The target is UPF0102 protein KOO61_10355 from Spirochaetales.

Target sequence: MNASRSGSAGERLAAAYLCDYGYQVIERNFRKASGEVDIIAVEGGTIAFCEVKSWERMPISGLEQALSRRKQGRIIRTSLWFLQEHPEFADFQPRFDLLFVSNGSVEHIKNAFDGRGAL

Starting nanobody, numbered sequentially along the chain: QVQLQESGGGLVQAGGSLRLSCAASGRISSINAIGWFRQAPGKEREFVAAISWRGGNTKYVDSVKGRFTISRDNSKNTVYLEMNSLKPEDTAVYYCGADITLLSDGTDIDMYVYWGQGTQVTVSS

Computed backbone of the complex, before any changes:
Amino acid sequence: MNASRSGSAGERLAAAYLCDYGYQVIERNFRKASGEVDIIAVEGGTIAFCEVKSWERMPISGLEQALSRRKQGRIIRTSLWFLQEHPEFADFQPRFDLLFVSNGSVEHIKNAFDGRGAL
Amino acid sequence: QVQLQESGGGLVQAGGSLRLSCAASGRISSINAIGWFRQAPGKEREFVAAISWRGGNTKYVDSVKGRFTISRDNSKNTVYLEMNSLKPEDTAVYYCGADITLLSDGTDIDMYVYWGQGTQVTVSS
């Protein structure tokens, strides 16, 4: 494996983690002018728009406090573009998640922020 | 989890042929594509060929088109790489990988999240 791509390695670990826990990964690094969504995955009628964070050490304030309101807004707007481009997911329930990757392990925070009402 | 095991590597003279196998087991329903990659000493691992798990669509790097054929035996969950007209520059460790992302084109190494341990191919002149 290419160890020089540590951010890319973190995303690969997050994608494998989601797959191991029953998700189907739909898209990675979906990018629009509005922003980027790192992983888009589905499970049980839910479509999860995931941000992946890789650090050598866990932040003292926890993962759910690491996302600014501005970053949340960019993820939400970019997720809308994905749903418009993929009407096959129109009936899925959207969820916005955070995956923290550290030392080869993944912590998955479901519903890291609420974006459903802002739409 | 998806497990991949390569076999079929070896030493062959230039112009010769080898067939590599990649046997998949575990949660094989997760697989979108199987790809072969190769790594020569001192170089980065590079794309060689990929086949979609469903549908059998194939892609090849230009340098192997017409010489290599990737195929799948659905009954054995095994992907083959038939390598013909081998050249010394084909010498490398060959790895198979599994791509689990539905909207992937199959050629991007970063989309491959499960890997075998590799099999050596050496082409002597």
């Amino acid at each position: 494996m290419n160890a020089s791509r540590s951010g890319s390695a973190g995303e690969r670990l997050a994608a494998a983690y989601l797959c191991d826990y029953g998700y189907q990964v739909i898209e990675r690094n979906f990018r629009k002018a509005s922003g980027e969504v790192d992983i888009i995955a589905v499970e049980g009628g839910t479509i999860a728009f995931c941000e992946v964070k890789s650090w050598e050490r866990m932040p003292i304030s926890g993962l759910e406090q690491a996302l600014s309101r501005r970053k949340q807004g960019r993820i939400i707007r970019t997720s809308l573009w994905f749903l418009q481009e993929h009407p096959e997911f129109a009936d899925f329930q959207p969820r916005f998640d955070l995956l923290f990757v550290s030392n080869g392990s993944v912590e998955h925070i479901k519903n890291a922020f609420d974006g459903r009402g802002a739409l | 989890q998806v497990q991949l095991q390569e076999s079929g590597g070896g030493l062959v003279q230039a112009g010769g042929s080898l067939r590599l196998s990649c046997a998949a087991s575990g949660r094989i329903s997760s697989i979108n594509a199987i790809g072969w990659f190769r790594q020569a000493p001192g170089k980065e691992r590079e794309f060689v060929a990929a086949i979609s798990w469903r549908g059998g669509n194939t892609k090849y790097v230009d340098s192997v088109k017409g010489r290599f054929t990737i195929s799948r035996d659905n009954s054995k969950n095994t992907v083959y790489l038939e390598m013909n007209s081998l050249k010394p520059e084909d010498t490398a460790v060959y790895y198979c990988g599994a791509d689990i992302t539905l909207l992937s084109d199959g050629t991007d190494i970063d989309m491959y999240v499960y890997w075998g341990q590799g099999t050596q191919v050496t082409v002597s002149s």

All structures here were modelled, and the binding outcomes are predictions drawn from them, not measurements.

## Step 1: positions 27 and 100

Changing the binder by R27→K in CDR1 and I100→R in CDR3 scored far below the starting design. R27 had hydrogen-bonded to the backbone of target C19 and D20, and I100 had rested against C19. The variant could not be placed reliably, perhaps because charged arginine suited that nonpolar contact poorly.

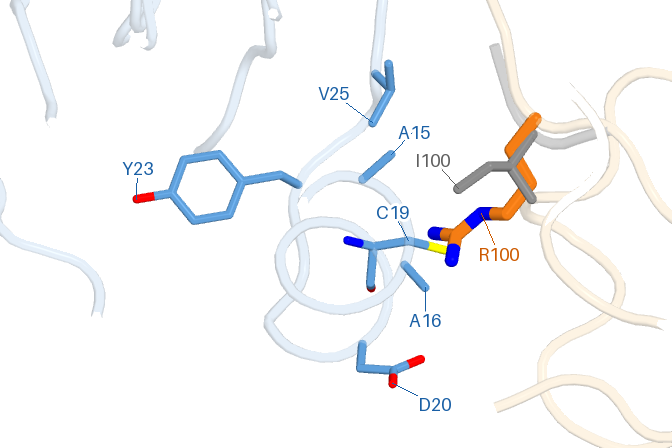
I100→R overlaid on the earlier pose, with the old side chain gray, the new one orange and target residues, including C19 and V25, blue. These views use one predicted model apiece and draw its polar contacts as dashes; the text counts only contacts that most of the models share.

## Step 2: positions 102 and 103

L102→E with L103→Y was computed to be strongly unfavorable. The leucines had formed backbone-to-backbone hydrogen bonds with target V25 and I26, in a strand, while both side chains lay against I26. No dependable complex emerged; glutamate may have been costly beside this hydrophobic surface.

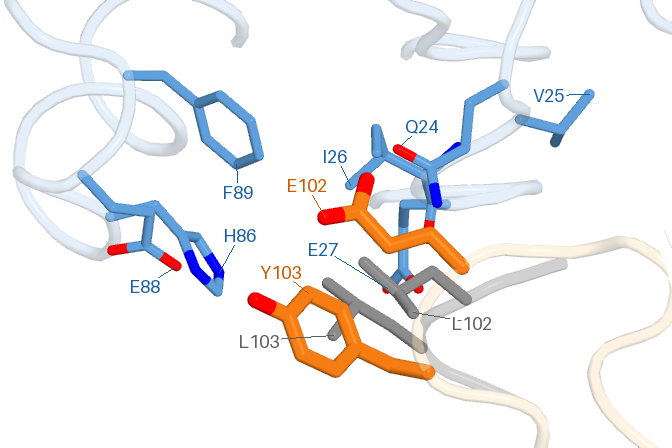
L102→E and L103→Y overlaid on the earlier pose, near target V25, I26 and E27.

## Step 3: position 27

R27→L scored about level with the starting design and was not kept. Leucine traded hydrogen bonds to the backbone of target C19 and D20 for packing against C19, suggesting that those bonds were replaceable.

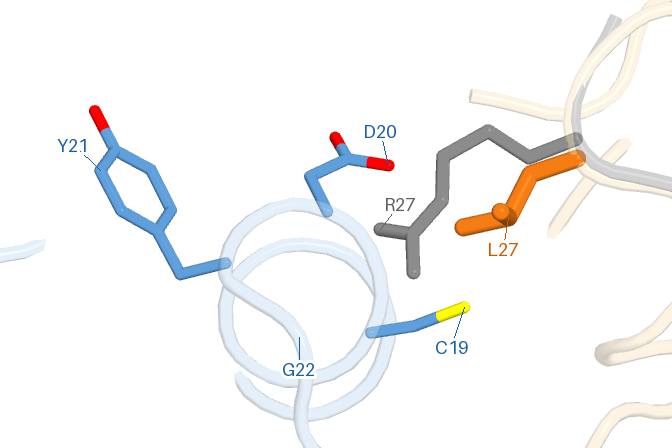
R27→L beside target C19 and D20.

## Step 4: positions 100, 102 and 112

Together, I100→L, L102→I and Y112→L scored far below the start. The original residues had met target C19, the V25–I26 stretch and, marginally, R12, respectively. The variant's placement was uncertain although all three stayed hydrophobic, so shape may have mattered.

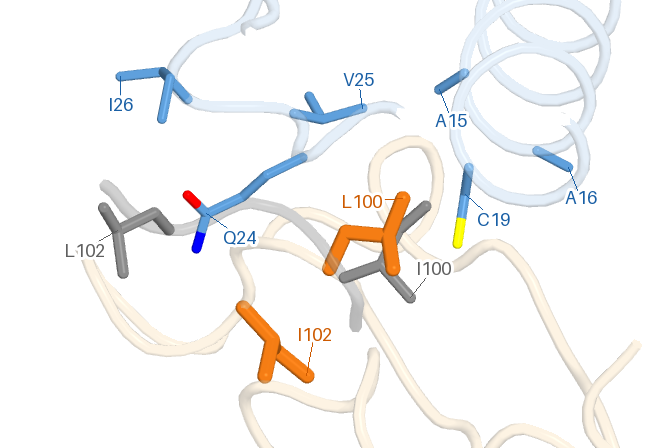
I100→L and L102→I overlaid on the earlier pose, near target C19, V25 and I26.

## Step 5: positions 30, 109 and 114

S30→Q, I109→V and Y114→R were computed to be very unfavorable. Binder S30 and I109 had only grazed target C19 and R5, whereas Y114 had hydrogen-bonded to target D20. Arginine can pair with aspartate, yet no convincing arrangement resulted, possibly because the aromatic ring was missed.

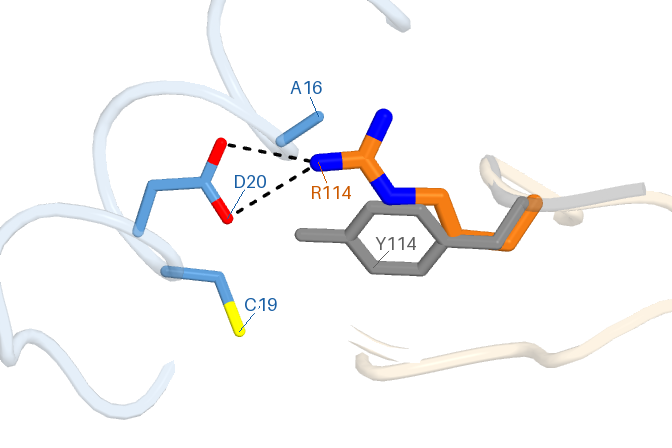
Y114→R beside target A16, C19 and D20.

## Step 6: positions 30, 102 and 103

The combination S30→Y, L102→G and L103→F scored far below the start, with no reliable placement. Glycine removed a side chain that had covered target I26, and its flexibility may have loosened the backbone pairing, though the three effects could not be separated here.

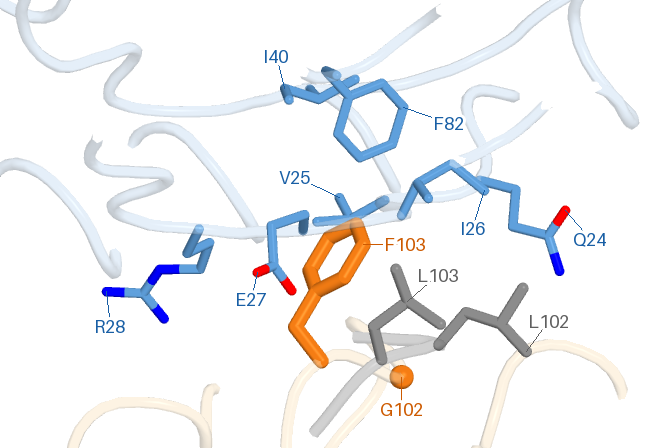
L102→G and L103→F overlaid on the earlier pose, near target V25, I26 and F82.

## Step 7: positions 103 and 111

L103→H with M111→Y was computed to be favorable and became the current lead. Histidine kept the backbone bond to target I26, gave up contact with target F82 and added a hydrogen bond to target E27. Tyrosine lay against target R28, as methionine had, and also bonded to its backbone. Each added a polar interaction while retaining packing, so either could have supplied the gain.

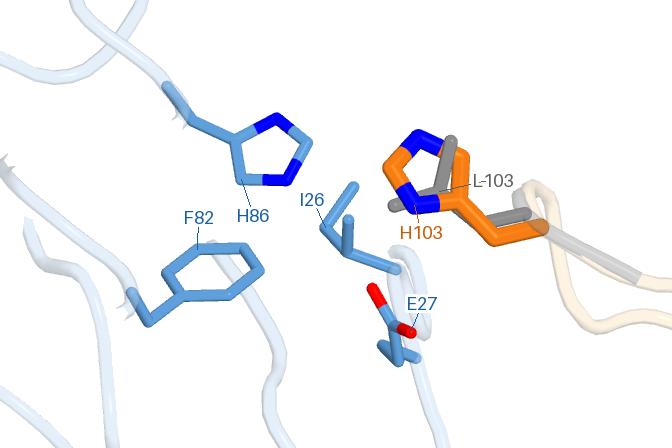
L103→H among target I26, E27, F82 and H86.

## Step 8: positions 110 and 113

D110→S and V113→L scored far below the current lead. D110 had made a salt bridge with target R12 and a backbone hydrogen bond to target R28, while V113 had sat against target R12 and A16. Lost charge pairing or crowding against the helix could explain why no trustworthy complex formed.

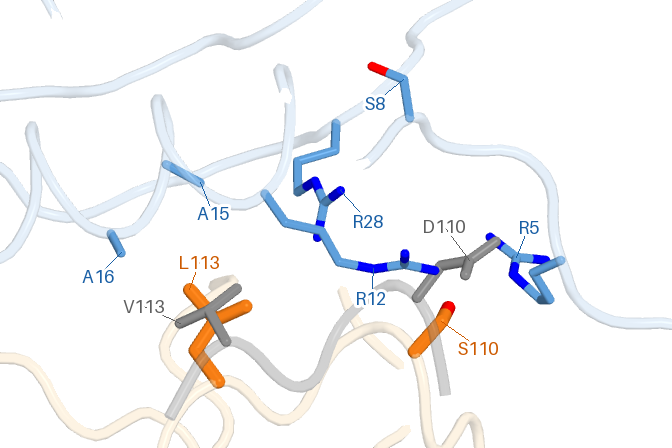
D110→S and V113→L near target R12, A16 and R28.

## Step 9: positions 101 and 114

Pairing T101→H with Y114→M was computed to be highly unfavorable, leaving the binding geometry unresolved. T101 had fitted against target V25 and E27, where histidine may have been too large. Y114 had covered target A16 and C19 and hydrogen-bonded to D20 and the A16 backbone; methionine lacks both its ring and its hydroxyl.

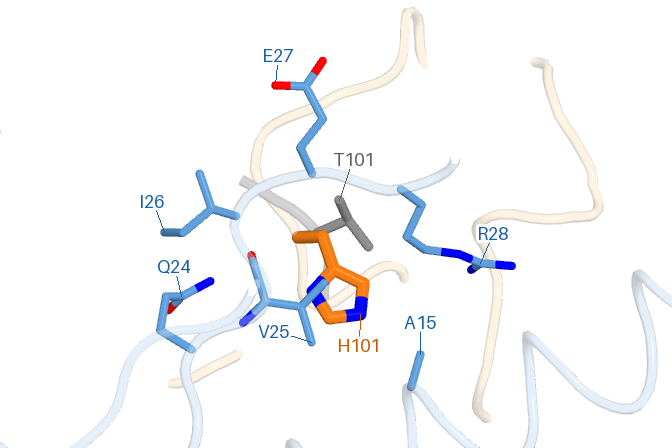
T101→H overlaid on the earlier pose, near target V25, E27 and R28.

## Step 10: position 30

S30→Y alone scored above the current lead and was carried forward. Where serine had just brushed target C19, tyrosine spread across C19, G22, Y23 and Q24 and hydrogen-bonded to the G22 backbone. This apparently outweighed the loss of hydrogen bonds from binder R27 to target C19 and from binder I100 to target Q24. In hindsight, the leucine replacements were the likelier problem in step 6.

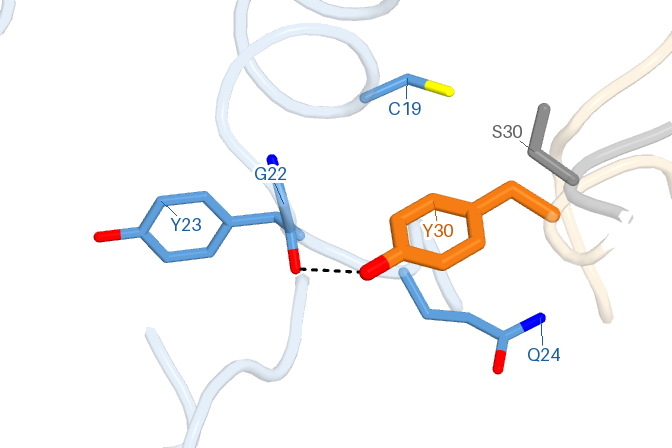
S30→Y beside target C19, G22, Y23 and Q24.

## Step 11: positions 30, 54 and 103

Y30→S, R54→S and H103→Y were together computed to be unfavorable. Serine surrendered the contacts just gained, and position 54 had no lasting target contact either way. Y103 reached target F82 and hydrogen-bonded to target E88 instead of E27. Elsewhere, binder R27 regained its bond to target C19, and Y114 lost its bond to target A16. Removing Y30 plausibly explained the decline, leaving Y103's own effect unclear.

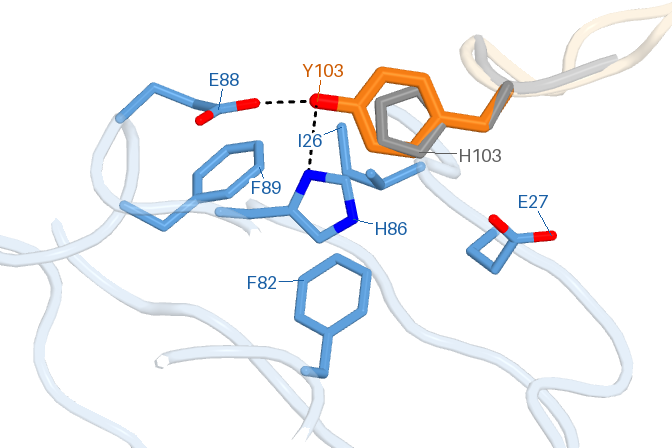
H103→Y among target I26, E27, F82 and E88.

## Step 12: positions 27, 101 and 102

With R27→S, T101→Y and L102→Y, the binder scored far below the current lead and had no well-defined placement. R27 had contacted target D20, while T101 and L102 had lain along the target's V25–R28 strand. Adjacent tyrosines may have been too bulky for that close approach.

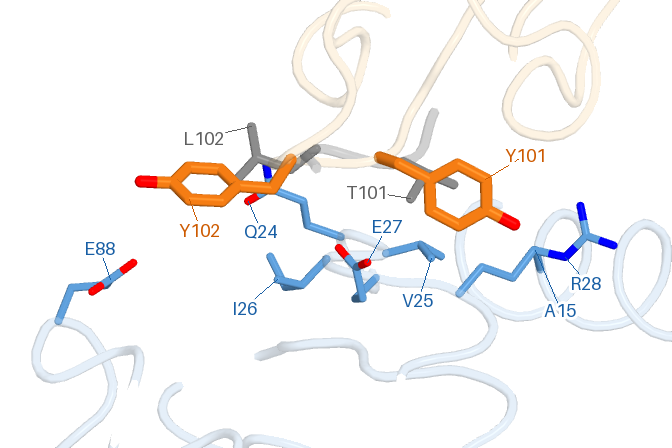
T101→Y and L102→Y along target V25, I26, E27 and R28.

## Step 13: positions 27 and 101

R27→K plus T101→Q was computed to be strongly unfavorable. The old contacts, with target D20 and the target strand respectively, gave way to an uncertain complex. Because position 27 had tolerated leucine, the longer side chain at 101 was a reasonable suspect, although lysine had also featured in step 1.

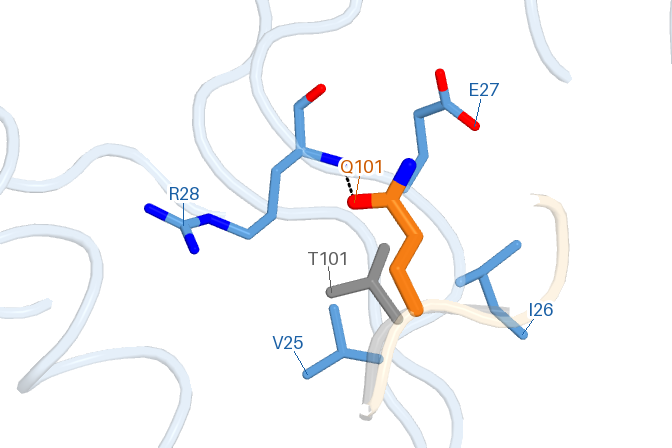
T101→Q near target V25, E27 and R28.

## Step 14: position 102

On its own, L102→F scored below the current lead. Phenylalanine preserved both the backbone bond to target V25 and the packing against target I26, so the contacts did not explain the drop.

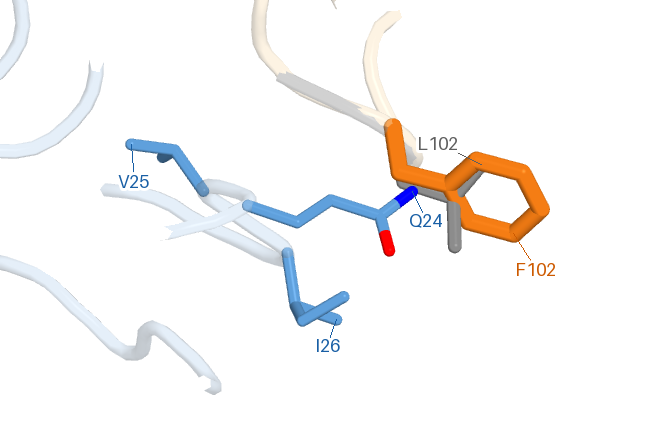
L102→F beside target Q24, V25 and I26.

## Step 15: positions 27, 101 and 110

R27→G, T101→H and D110→Y scored far below the current lead, without a credible binding arrangement. The changes removed the side chain beside target D20, enlarged the one against target V25 and eliminated the charge paired with target R12. The latter two echoed steps 9 and 8, but neither was isolated.

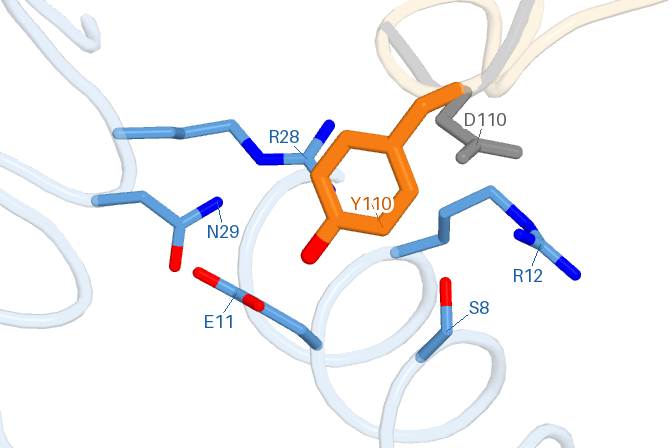
D110→Y overlaid on the earlier pose, near target S8, R12 and R28.

## Step 16: positions 28, 57 and 105

I28→T, N57→S and D105→S, one in each CDR, were computed to be favorable and were kept. None of these positions touched the target consistently before or after, so direct contacts offered no explanation. An effect on loop conformation was possible.

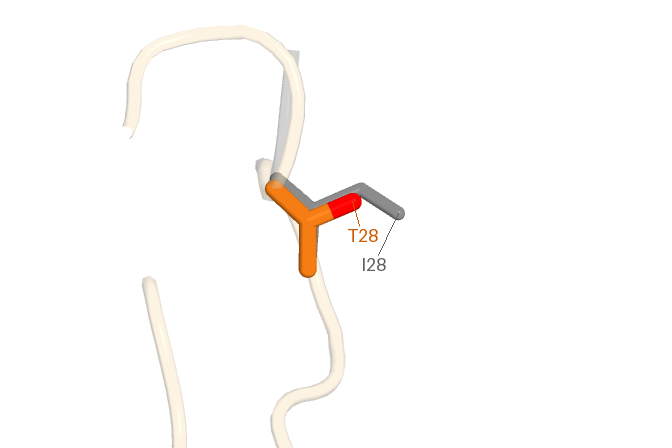
I28→T, with no target residue close enough to be drawn.

## The final design and what this target favors

The best design came from step 16 and scored far above the start, with a confidently predicted interface. It carried I28→T, S30→Y, N57→S, L103→H, D105→S and M111→Y.

Final sequence: QVQLQESGGGLVQAGGSLRLSCAASGRTSYINAIGWFRQAPGKEREFVAAISWRGGSTKYVDSVKGRFTISRDNSKNTVYLEMNSLKPEDTAVYYCGADITLHSSGTDIDYYVYWGQGTQVTVSS

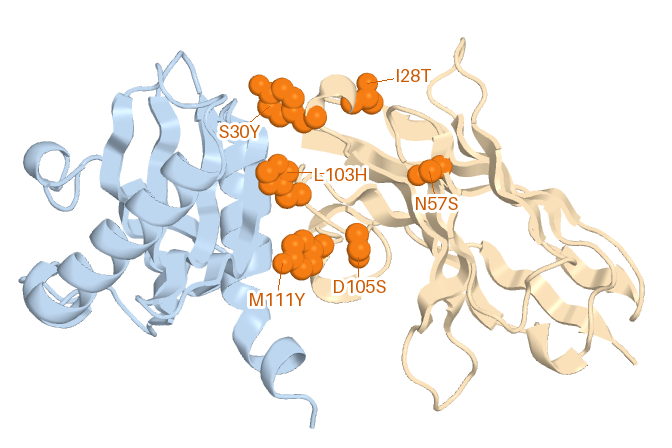
The whole final complex, with the target pale blue, the binder pale orange and side chains that differ from the start as orange spheres.

The predictions favored a CDR3 whose backbone paired with target V25 and I26 through binder positions 102 and 103. Along that stretch, the best design used hydrophobic I100, compact T101, leucine at 102 and a histidine at 103 that hydrogen-bonded to target E27. Farther along, it placed acidic D110 opposite target R12, Y111 against target R28, small V113 on the target helix and Y114 beside target A16, C19 and D20. The clearest single gain was tyrosine at binder position 30, covering target C19 and G22 to Q24.

The predictions disfavored phenylalanine at 102. They also disfavored every combination that enlarged T101, removed D110's charge or replaced I100, L102, V113 or Y114, although those warnings rest on changes made together.